Fitting an antibody to the helices and strands of an ABM domain

The target, an ABM domain-containing protein from Streptosporangiaceae, poses a problem of mixed chemistry. Its helices and strands place hydrophobic side chains right beside acids and bases, so an antibody Fv must cover the greasy patches without stranding the charges. All structures and changes in binding described here are computed, and none has been checked by experiment.

The target sequence is: MKPAPGIYGLLTVFTLLDGSGEAFDKLAEETVEAVQRNEPDTLLFVCHAVKSAPLQRIVYELYRDEVGYGEHQRQPHMERFATERVKYVLAANVIELSVNAAKVVPLPTRTVL

The starting Fv is: VH: QVQLVQSGAEVKKPGSSVKVSCKASGGTLRLHKISWVRQAPGQGLEWMGWIKPVGGATNYAQKFQGRVIITADESSNTAYMELNSLKSEDTAVYYCAKLIDLSKLFSNPGSDLDEDIWGQGTMVTVSS VL: DIVLTQTPLSLPVSLGDQASISCRSSQSLDDDDEVTFLHWYLQKPGQSPKLLIYKVSDRYSGVPDRFSGSGSGTDFTLKISRVEAEDLGVYFCSQERILKSITFGAGTKLELK

Co-folded model of the target and the binder:
């Protein structure tokens, strides 16, 4: 099935400052948790380590539409993420996306023992 | 290279409103944060607020809260600043600017540094 | 709001002089709870302001190395090691609270004696 028109996507490649990986990842994890709780119009928010580039992270985002992206930007946890990551990030490259085709299911969760 | 071109000078009466435009060329406004800064004659710089064109998020300086409206029209690649209830002390040159955005740290794909780009300024004169 | 106080307001020089401009903030910019940066701009007569120094000491692209910035906390300094005619104009310090507010100092006019 084709996705609904107007789904707004972003792909951000972060280059981190030396030694900042753990701190960035902790901030990103806290941000993802807040997105899960508070953003019904954020369809995907996925943070990636880049296996071949230890100082890079990729965040892939999908929003119901550009209004949903605006709601995301206004969230206190997103203001915090944008502000605090300045301490860890050397560069960010942002690519706007539209969705042509997709398959999405919930990711498996980590089993806590 | 992005350039910001502003609308022409305006003469307004007290109590009226002004809307200044800021058109980008050589690039898109979409992923940038656009600020408005004014300068009264012989005075310093005053930040008025910014807009993120995609999503429409704004933040206004407390001094202008309630009087300023900043908008963007993505189809025309243009930002706007509207100032209401004009007074003589609003006489100033009004600049739009894409200031360096450290929260994104190089918002352009492949760029090592964000660019600092200012419009040419728009003189607004408020007189009876 | 953070208030920035520049001294002096007018700085007469001869070409070739060393020049020093002070900017003091009403609050420390080193607060861990807010990410705040200090920048320096030059505005020549009839022109828009142009960025010279960002994040206290980083020179913007194309800015000559005779310009240097330093400072921390509440006290910041811009130095010009050898003033040239193209350096004349009004210098503004500014502070940026990431995603919040920007304020400017009143300016320092660098002018010939």
């Amino acid at each position: 099935m084709k996705p609904a028109p107007g789904i707004y996507g972003l792909l951000t490649v972060f280059t981190l400052l030396d030694g900042s990986g753990e701190a960035f990842d902790k901030l990103a994890e806290e941000t993802v948790e807040a997105v899960q709780r508070n953003e019904p119009d954020t369809l995907l928010f996925v943070c990636h380590a880049v296996k071949s580039a230890p100082l890079q992270r990729i965040v892939y985002e999908l929003y119901r539409d550009e209004v949903g992206y605006g709601e995301h930007q206004r969230q206190p946890h997103m203001e915090r993420f944008a502000t605090e990551r300045v301490k860890y990030v050397l560069a960010a490259n942002v690519i706007e996306l539209s969705v042509n085709a997709a398959k999405v299911v919930p990711l498996p969760t980590r089993t806590v023992l | 290279q992005v350039q910001l071109v502003q609308s022409g000078a305006e003469v307004k009466k007290p109590g009226s409103s002004v809307k200044v435009s800021c058109k980008a060329s050589g690039g898109t406004l979409r992923l940038h944060k656009i600020s408005w800064v004014r300068q009264a004659p012989g005075q310093g710089l005053e930040w008025m607020g910014w807009i993120k064109p995609v999503g429409g998020a704004t933040n206004y300086a407390q001094k202008f809260q309630g009087r300023v409206i900043i908008t963007a029209d993505e189809s025309s690649n243009t930002a706007y600043m509207e100032l209401n209830s004009l007074k003589s002390e609003d006489t100033a040159v009004y600049y739009c600017a894409k200031l360096i955005d450290l929260s994104k740290l190089f918002s352009n794909p492949g760029s090592d540094l964000d660019e600092d780009i200012w419009g040419q300024g728009t003189m607004v004169t408020v007189s009876s | 709001d953070i208030v920035l106080t520049q001294t002096p307001l007018s700085l007469p020089v001869s070409l070739g002089d060393q020049a020093s401009i002070s900017c003091r903030s009403s609050q420390s910019l080193d607060d861990d709870d807010e990410v705040t940066f200090l920048h320096w701009y030059l505005q020549k007569p009839g022109q828009s302001p142009k960025l010279l120094i960002y994040k206290v000491s980083d020179r913007y692209s194309g800015v000559p190395d005779r310009f240097s910035g330093s400072g921390s906390g509440t006290d910041f300094t811009l130095k010009i090691s050898r003033v040239e005619a193209e350096d004349l104009g009004v210098y503004f310090c500014s502070q940026e609270r990431i995603l919040k507010s920007i304020t400017f100092g009143a300016g320092t006019k660098l002018e010939l004696k």

Numbering is sequential along each chain. Binder residues carry VH or VL, and unprefixed residues belong to the target.

At the start, VH Arg30 forms salt bridges with Glu66 and Glu96, VH Val54 nestles against Tyr8, Glu66 and Tyr69, and CDR-H3 hydrogen-bonds to Arg85. The VL loops cover the helix from Glu79 to Val86. This design is the first running best, and each candidate is built on and compared with the running best of the moment.

VH Gly55Ser ranks worse and is set aside. The CDR-H2 glycine lies close to Glu66, Gly70, Gln73 and Arg74, and with serine the complex cannot be modelled reliably. Space against this helix may be too tight for a side chain, or the loop may need glycine's backbone freedom.

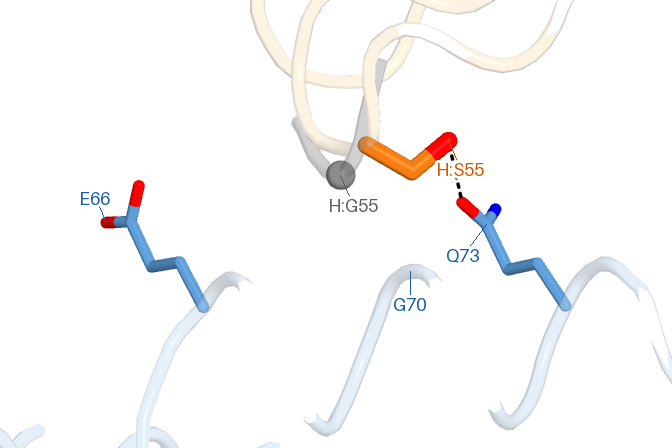
VH Gly55Ser near Glu66, Gly70 and Gln73, with the old residue gray, the new one orange and the target blue. In every panel, a dashed line is a polar contact in that particular model; some don't hold up in repeat predictions, and the text doesn't count them.

VH Lys52Met + Leu102Trp + Lys104Trp + Phe106Asn is predicted to bind more tightly and becomes the running best. In CDR-H2, VH Met52 rests on Gln73, which the lysine only grazed. In CDR-H3, VH Trp104 lies against Thr12 and Val94, whereas the lysine made only slight contact with Arg85 and Ala92. VH Trp102 and VH Asn106 touch the target lightly, as their predecessors did. VH Ala57 also gains Gly70 and Arg74, though VH Leu31 and VL Val35 each give up some packing. Trading lysines for nonpolar surface plausibly helps, but no single swap can take the credit.

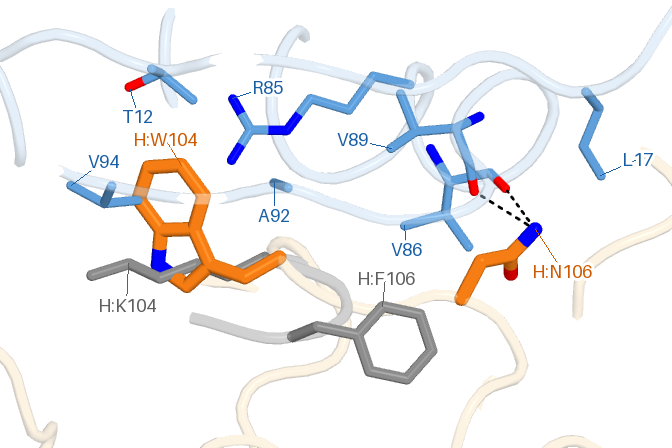
VH Lys104Trp and VH Phe106Asn among Thr12, Arg85, Ala92, Val94 and their neighbours.

VL Phe37Arg + Ile98Asn scores far below the running best and is dropped. VL Phe37 in CDR-L1 had covered Thr83 and Val86, and VL Ile98 in CDR-L3 had covered Ala82. No dependable binding geometry emerges, perhaps because charged and polar groups would shed water against this largely nonpolar patch for little return.

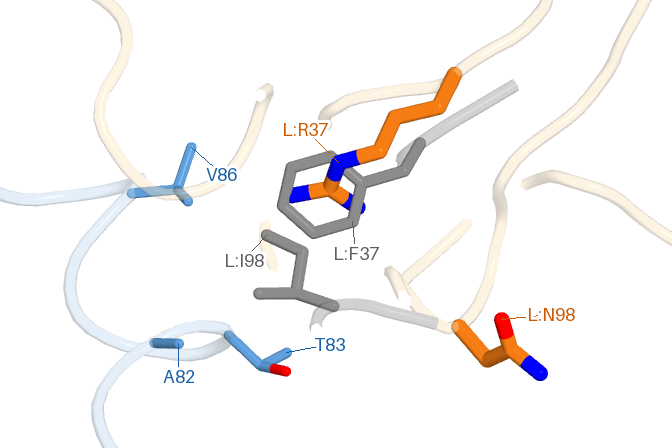
VL Phe37Arg and VL Ile98Asn facing Ala82, Thr83 and Val86.

VH Leu113Gln ranks about level, so the leucine stays. This CDR-H3 position had no lasting contact, and glutamine merely brushes Val94, while VH Ala57 slips off Gly70. The position appears peripheral.

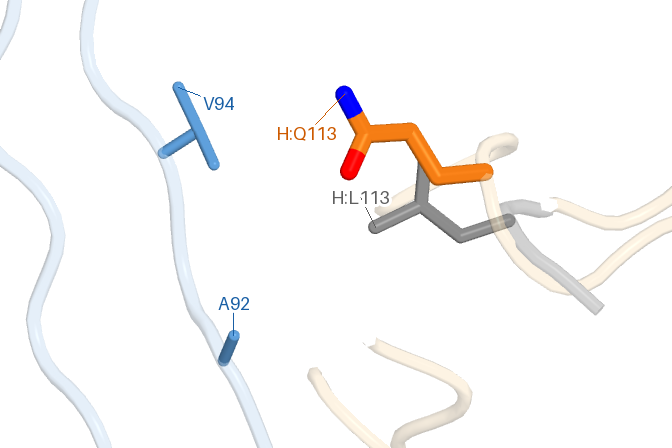
VH Leu113Gln with Ala92 and Val94.

VH Met52Tyr + Gly56Trp + Ser103Glu + VL Lys100Asp ranks far worse and is discarded. The model yields no trustworthy complex, and there are several suspects. VH Met52 had leaned on Gln73 and VH Gly56 had skirted Arg74, where large rings may not fit. VH Ser103 had touched Ala82 and made a backbone-mediated hydrogen bond with Arg85. VL Lys100 had a salt bridge with Glu79, which aspartate would be expected to repel.

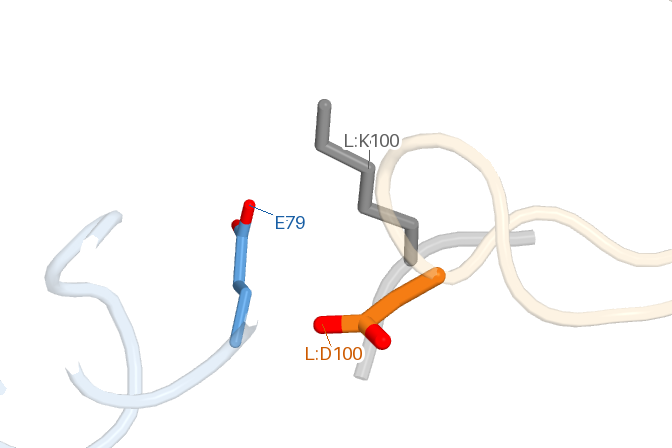
VL Lys100Asp beside Glu79, overlaid on the earlier design's pose.

VH Ser107Thr + VL Thr36Ile scores above the running best and replaces it. Neither new residue holds a steady contact, although the CDR-H3 serine had grazed Leu90. Elsewhere, VH Trp104 reaches Phe14 and VL Ile98 reaches Thr83, while the salt bridge from VL Lys100 to Glu79 disappears. The benefit may come indirectly, through loop shape.

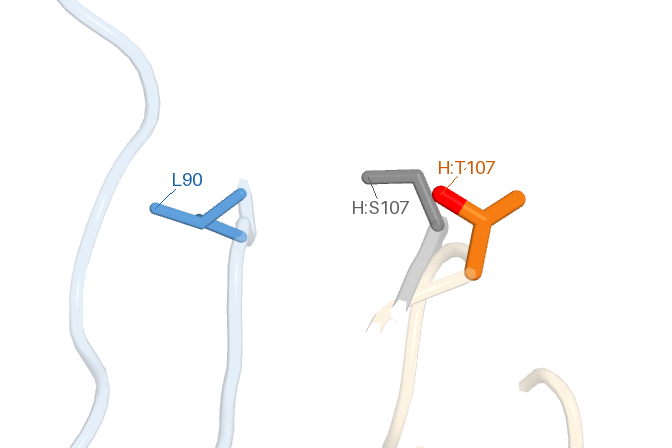
VH Ser107Thr near Leu90.

VH Leu31Phe + VL Glu34Ile is predicted to bind far more weakly and is not kept. VH Leu31 in CDR-H1 had fitted against Val94 and Glu96, and VL Glu34 in CDR-L1 had paired with Lys87, despite lying near Glu84. The placement of the Fv becomes uncertain. A crowded ring, the lost charge pair or both could be responsible.

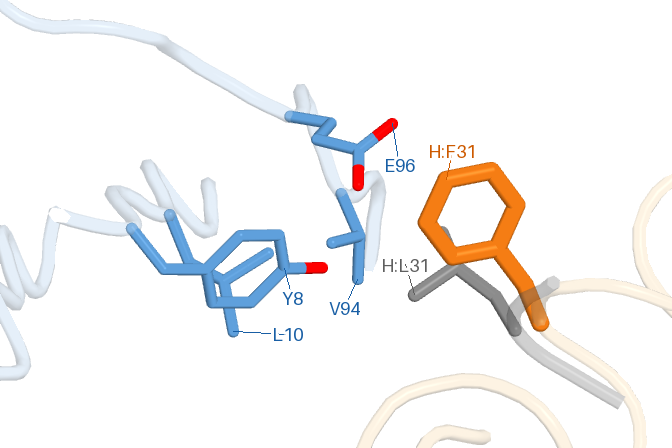
VH Leu31Phe among Tyr8, Leu10, Val94 and Glu96.

VH Pro53Thr + Trp102Met ranks better and is carried forward. VH position 53 makes no steady contact before or after, and methionine skims Val86 just as tryptophan did. The differences lie elsewhere in CDR-H3: VH Asn106 meets Ala91 and VH Asn108 meets Val94, while VH Trp104 leaves Phe14 and Arg85. The loop seems to settle along the strand, though which swap allows this is unknown.

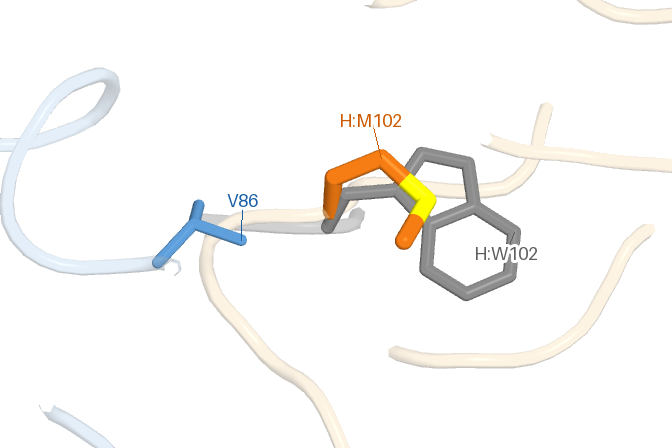
VH Trp102Met next to Val86.

With VH Val54Thr + Thr107Leu, the candidate scores far below the running best, which stands. No credible complex is found. Threonine resembles valine in shape but brings a hydroxyl into the niche formed by Tyr8, Glu66 and Tyr69, where it may go unsatisfied. Leucine adds bulk where VH Thr107 lightly touched Ala92, so the cause is ambiguous.

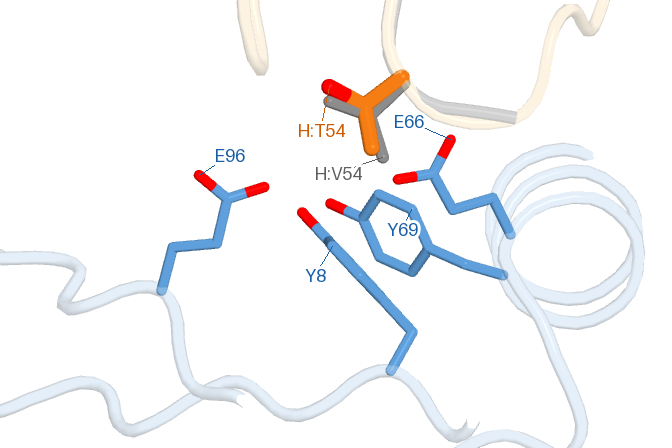
VH Val54Thr with Tyr8, Glu66, Tyr69 and Glu96.

VH Lys33Glu is predicted to bind more tightly and takes over as the running best. Neither residue at this CDR-H1 position is in steady contact with the target. Yet VH Asn106 gains a backbone-to-backbone hydrogen bond with Ala92, and VH Thr107 now lies on Ala92 and Val94. Reversing the charge may help position CDR-H3, but the contacts do not show how.

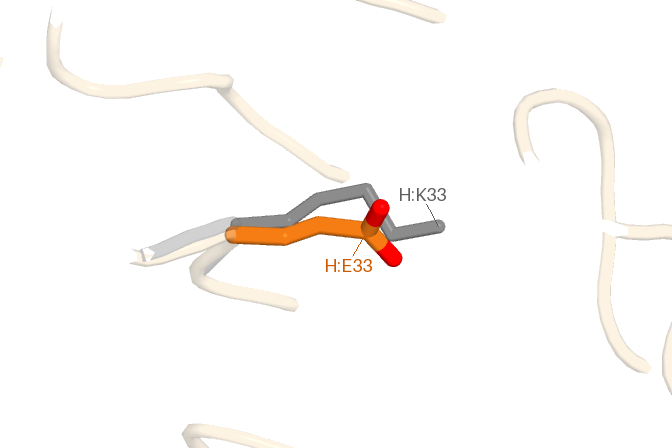
VH Lys33Glu, with no target residue close enough to be drawn.

VL Ile98Ala + Leu99His ranks far worse and is rejected. VL Leu99 had spanned Met78, Glu79 and Ala82, whereas histidine only glances off Gln73. Alanine sits against Glu79 instead of the isoleucine's Ala82. Several VH contacts are exchanged too, including the loss of VH Asn106 on Ala91. Removing aliphatic bulk from CDR-L3 probably loosens its seat on the helix.

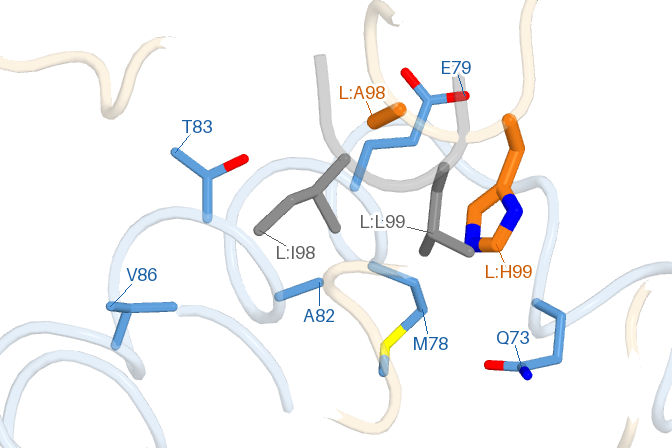
VL Ile98Ala and VL Leu99His with Gln73, Met78, Glu79, Ala82, Thr83 and Val86.

VH Gly55Pro + Gly56Phe scores far below the running best and goes no further. The glycines had passed close to Glu66, Val67, Gly70 and Arg74, and without them the model finds no convincing arrangement. As with the earlier serine and tryptophan, the likely trouble is too little room or an altered turn.

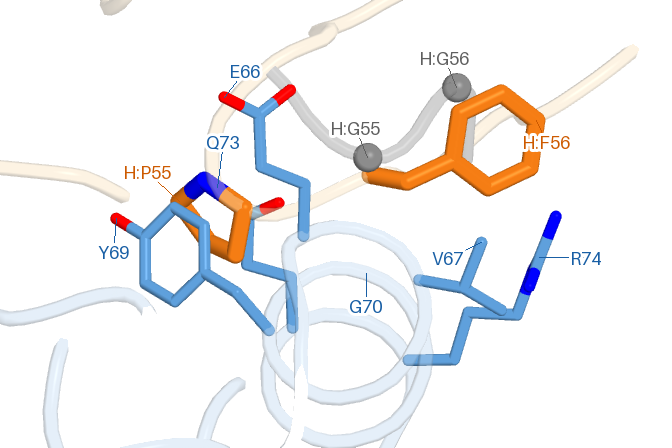
VH Gly55Pro and VH Gly56Phe near Glu66, Val67, Gly70 and Arg74, overlaid on the earlier design's pose.

VH Val54Trp is predicted to bind far more weakly, so valine remains. The fit against Tyr8, Glu66 and Tyr69 gives way to an unresolved complex, and here a single swap is responsible. Together with the threonine candidate, this suggests a niche suited to something both small and nonpolar.

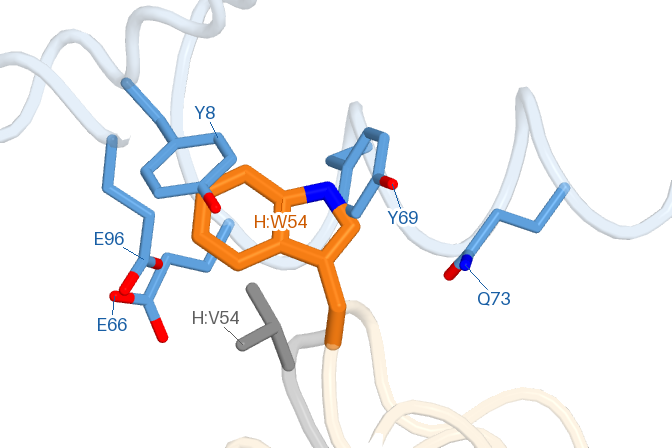
VH Val54Trp among Tyr8, Glu66, Tyr69, Gln73 and Glu96, overlaid on the earlier design's pose.

VL Val35Gly + Ile98Glu ranks far worse and is left behind. Again no reliable complex forms. Glycine removes the side chain that covered Val86 and Lys87, and glutamate puts a charge over Ala82, near the acidic Glu79. Every replacement of VL Ile98 has fared badly, although always alongside another swap.

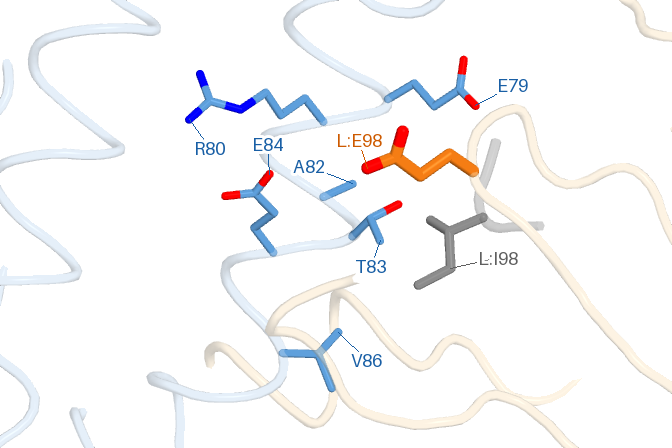
VL Ile98Glu near Glu79, Ala82, Thr83 and Val86, overlaid on the earlier design's pose.

The best design overall is the candidate that added VH Lys33Glu. It differs from the start by VH Lys33Glu + Lys52Met + Pro53Thr + Leu102Met + Lys104Trp + Phe106Asn + Ser107Thr + VL Thr36Ile. It ranks far better than the start, and its predicted interface is moderately confident.

Its sequence is: VH: QVQLVQSGAEVKKPGSSVKVSCKASGGTLRLHEISWVRQAPGQGLEWMGWIMTVGGATNYAQKFQGRVIITADESSNTAYMELNSLKSEDTAVYYCAKLIDMSWLNTNPGSDLDEDIWGQGTMVTVSS VL: DIVLTQTPLSLPVSLGDQASISCRSSQSLDDDDEVIFLHWYLQKPGQSPKLLIYKVSDRYSGVPDRFSGSGSGTDFTLKISRVEAEDLGVYFCSQERILKSITFGAGTKLELK

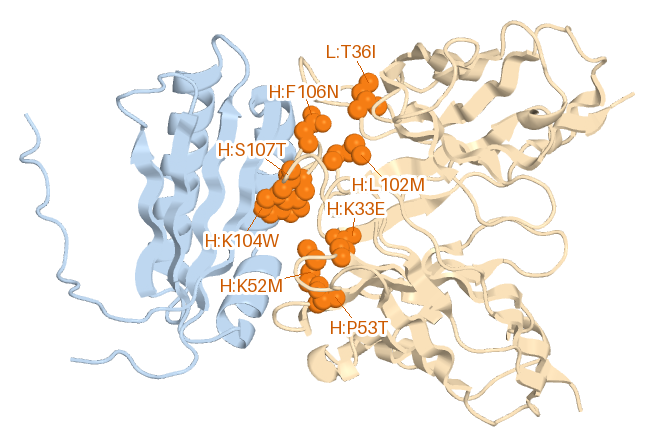
The whole final complex, with the target pale blue, the binder pale orange and the side chains that differ from the start as orange spheres.

Against this target, the predictions favor a compact CDR-H2, with a small nonpolar side chain at VH 54 for Tyr8 and Tyr69, glycines at VH 55 and 56, and methionine at VH 52 on Gln73. They favor a CDR-H3 that follows the strand from Leu90 to Val94, with VH Asn106 and VH Asn108 hydrogen-bonding to its backbone and VH Trp104 and VH Thr107 covering Val94. The helix from Met78 to Val86 appears to want hydrophobic side chains at VL 35, 37, 98 and 99. Complementary charges persist at VH Arg30, for Glu66 and Glu96, and at VL Glu34, for Lys87, and residues outside the contact surface, such as VH Glu33, can matter too. The predictions argue against bulk in the CDR-H2 turn and, less certainly because those swaps came in groups, against polar or shortened side chains on the VL patch and acids facing Glu79.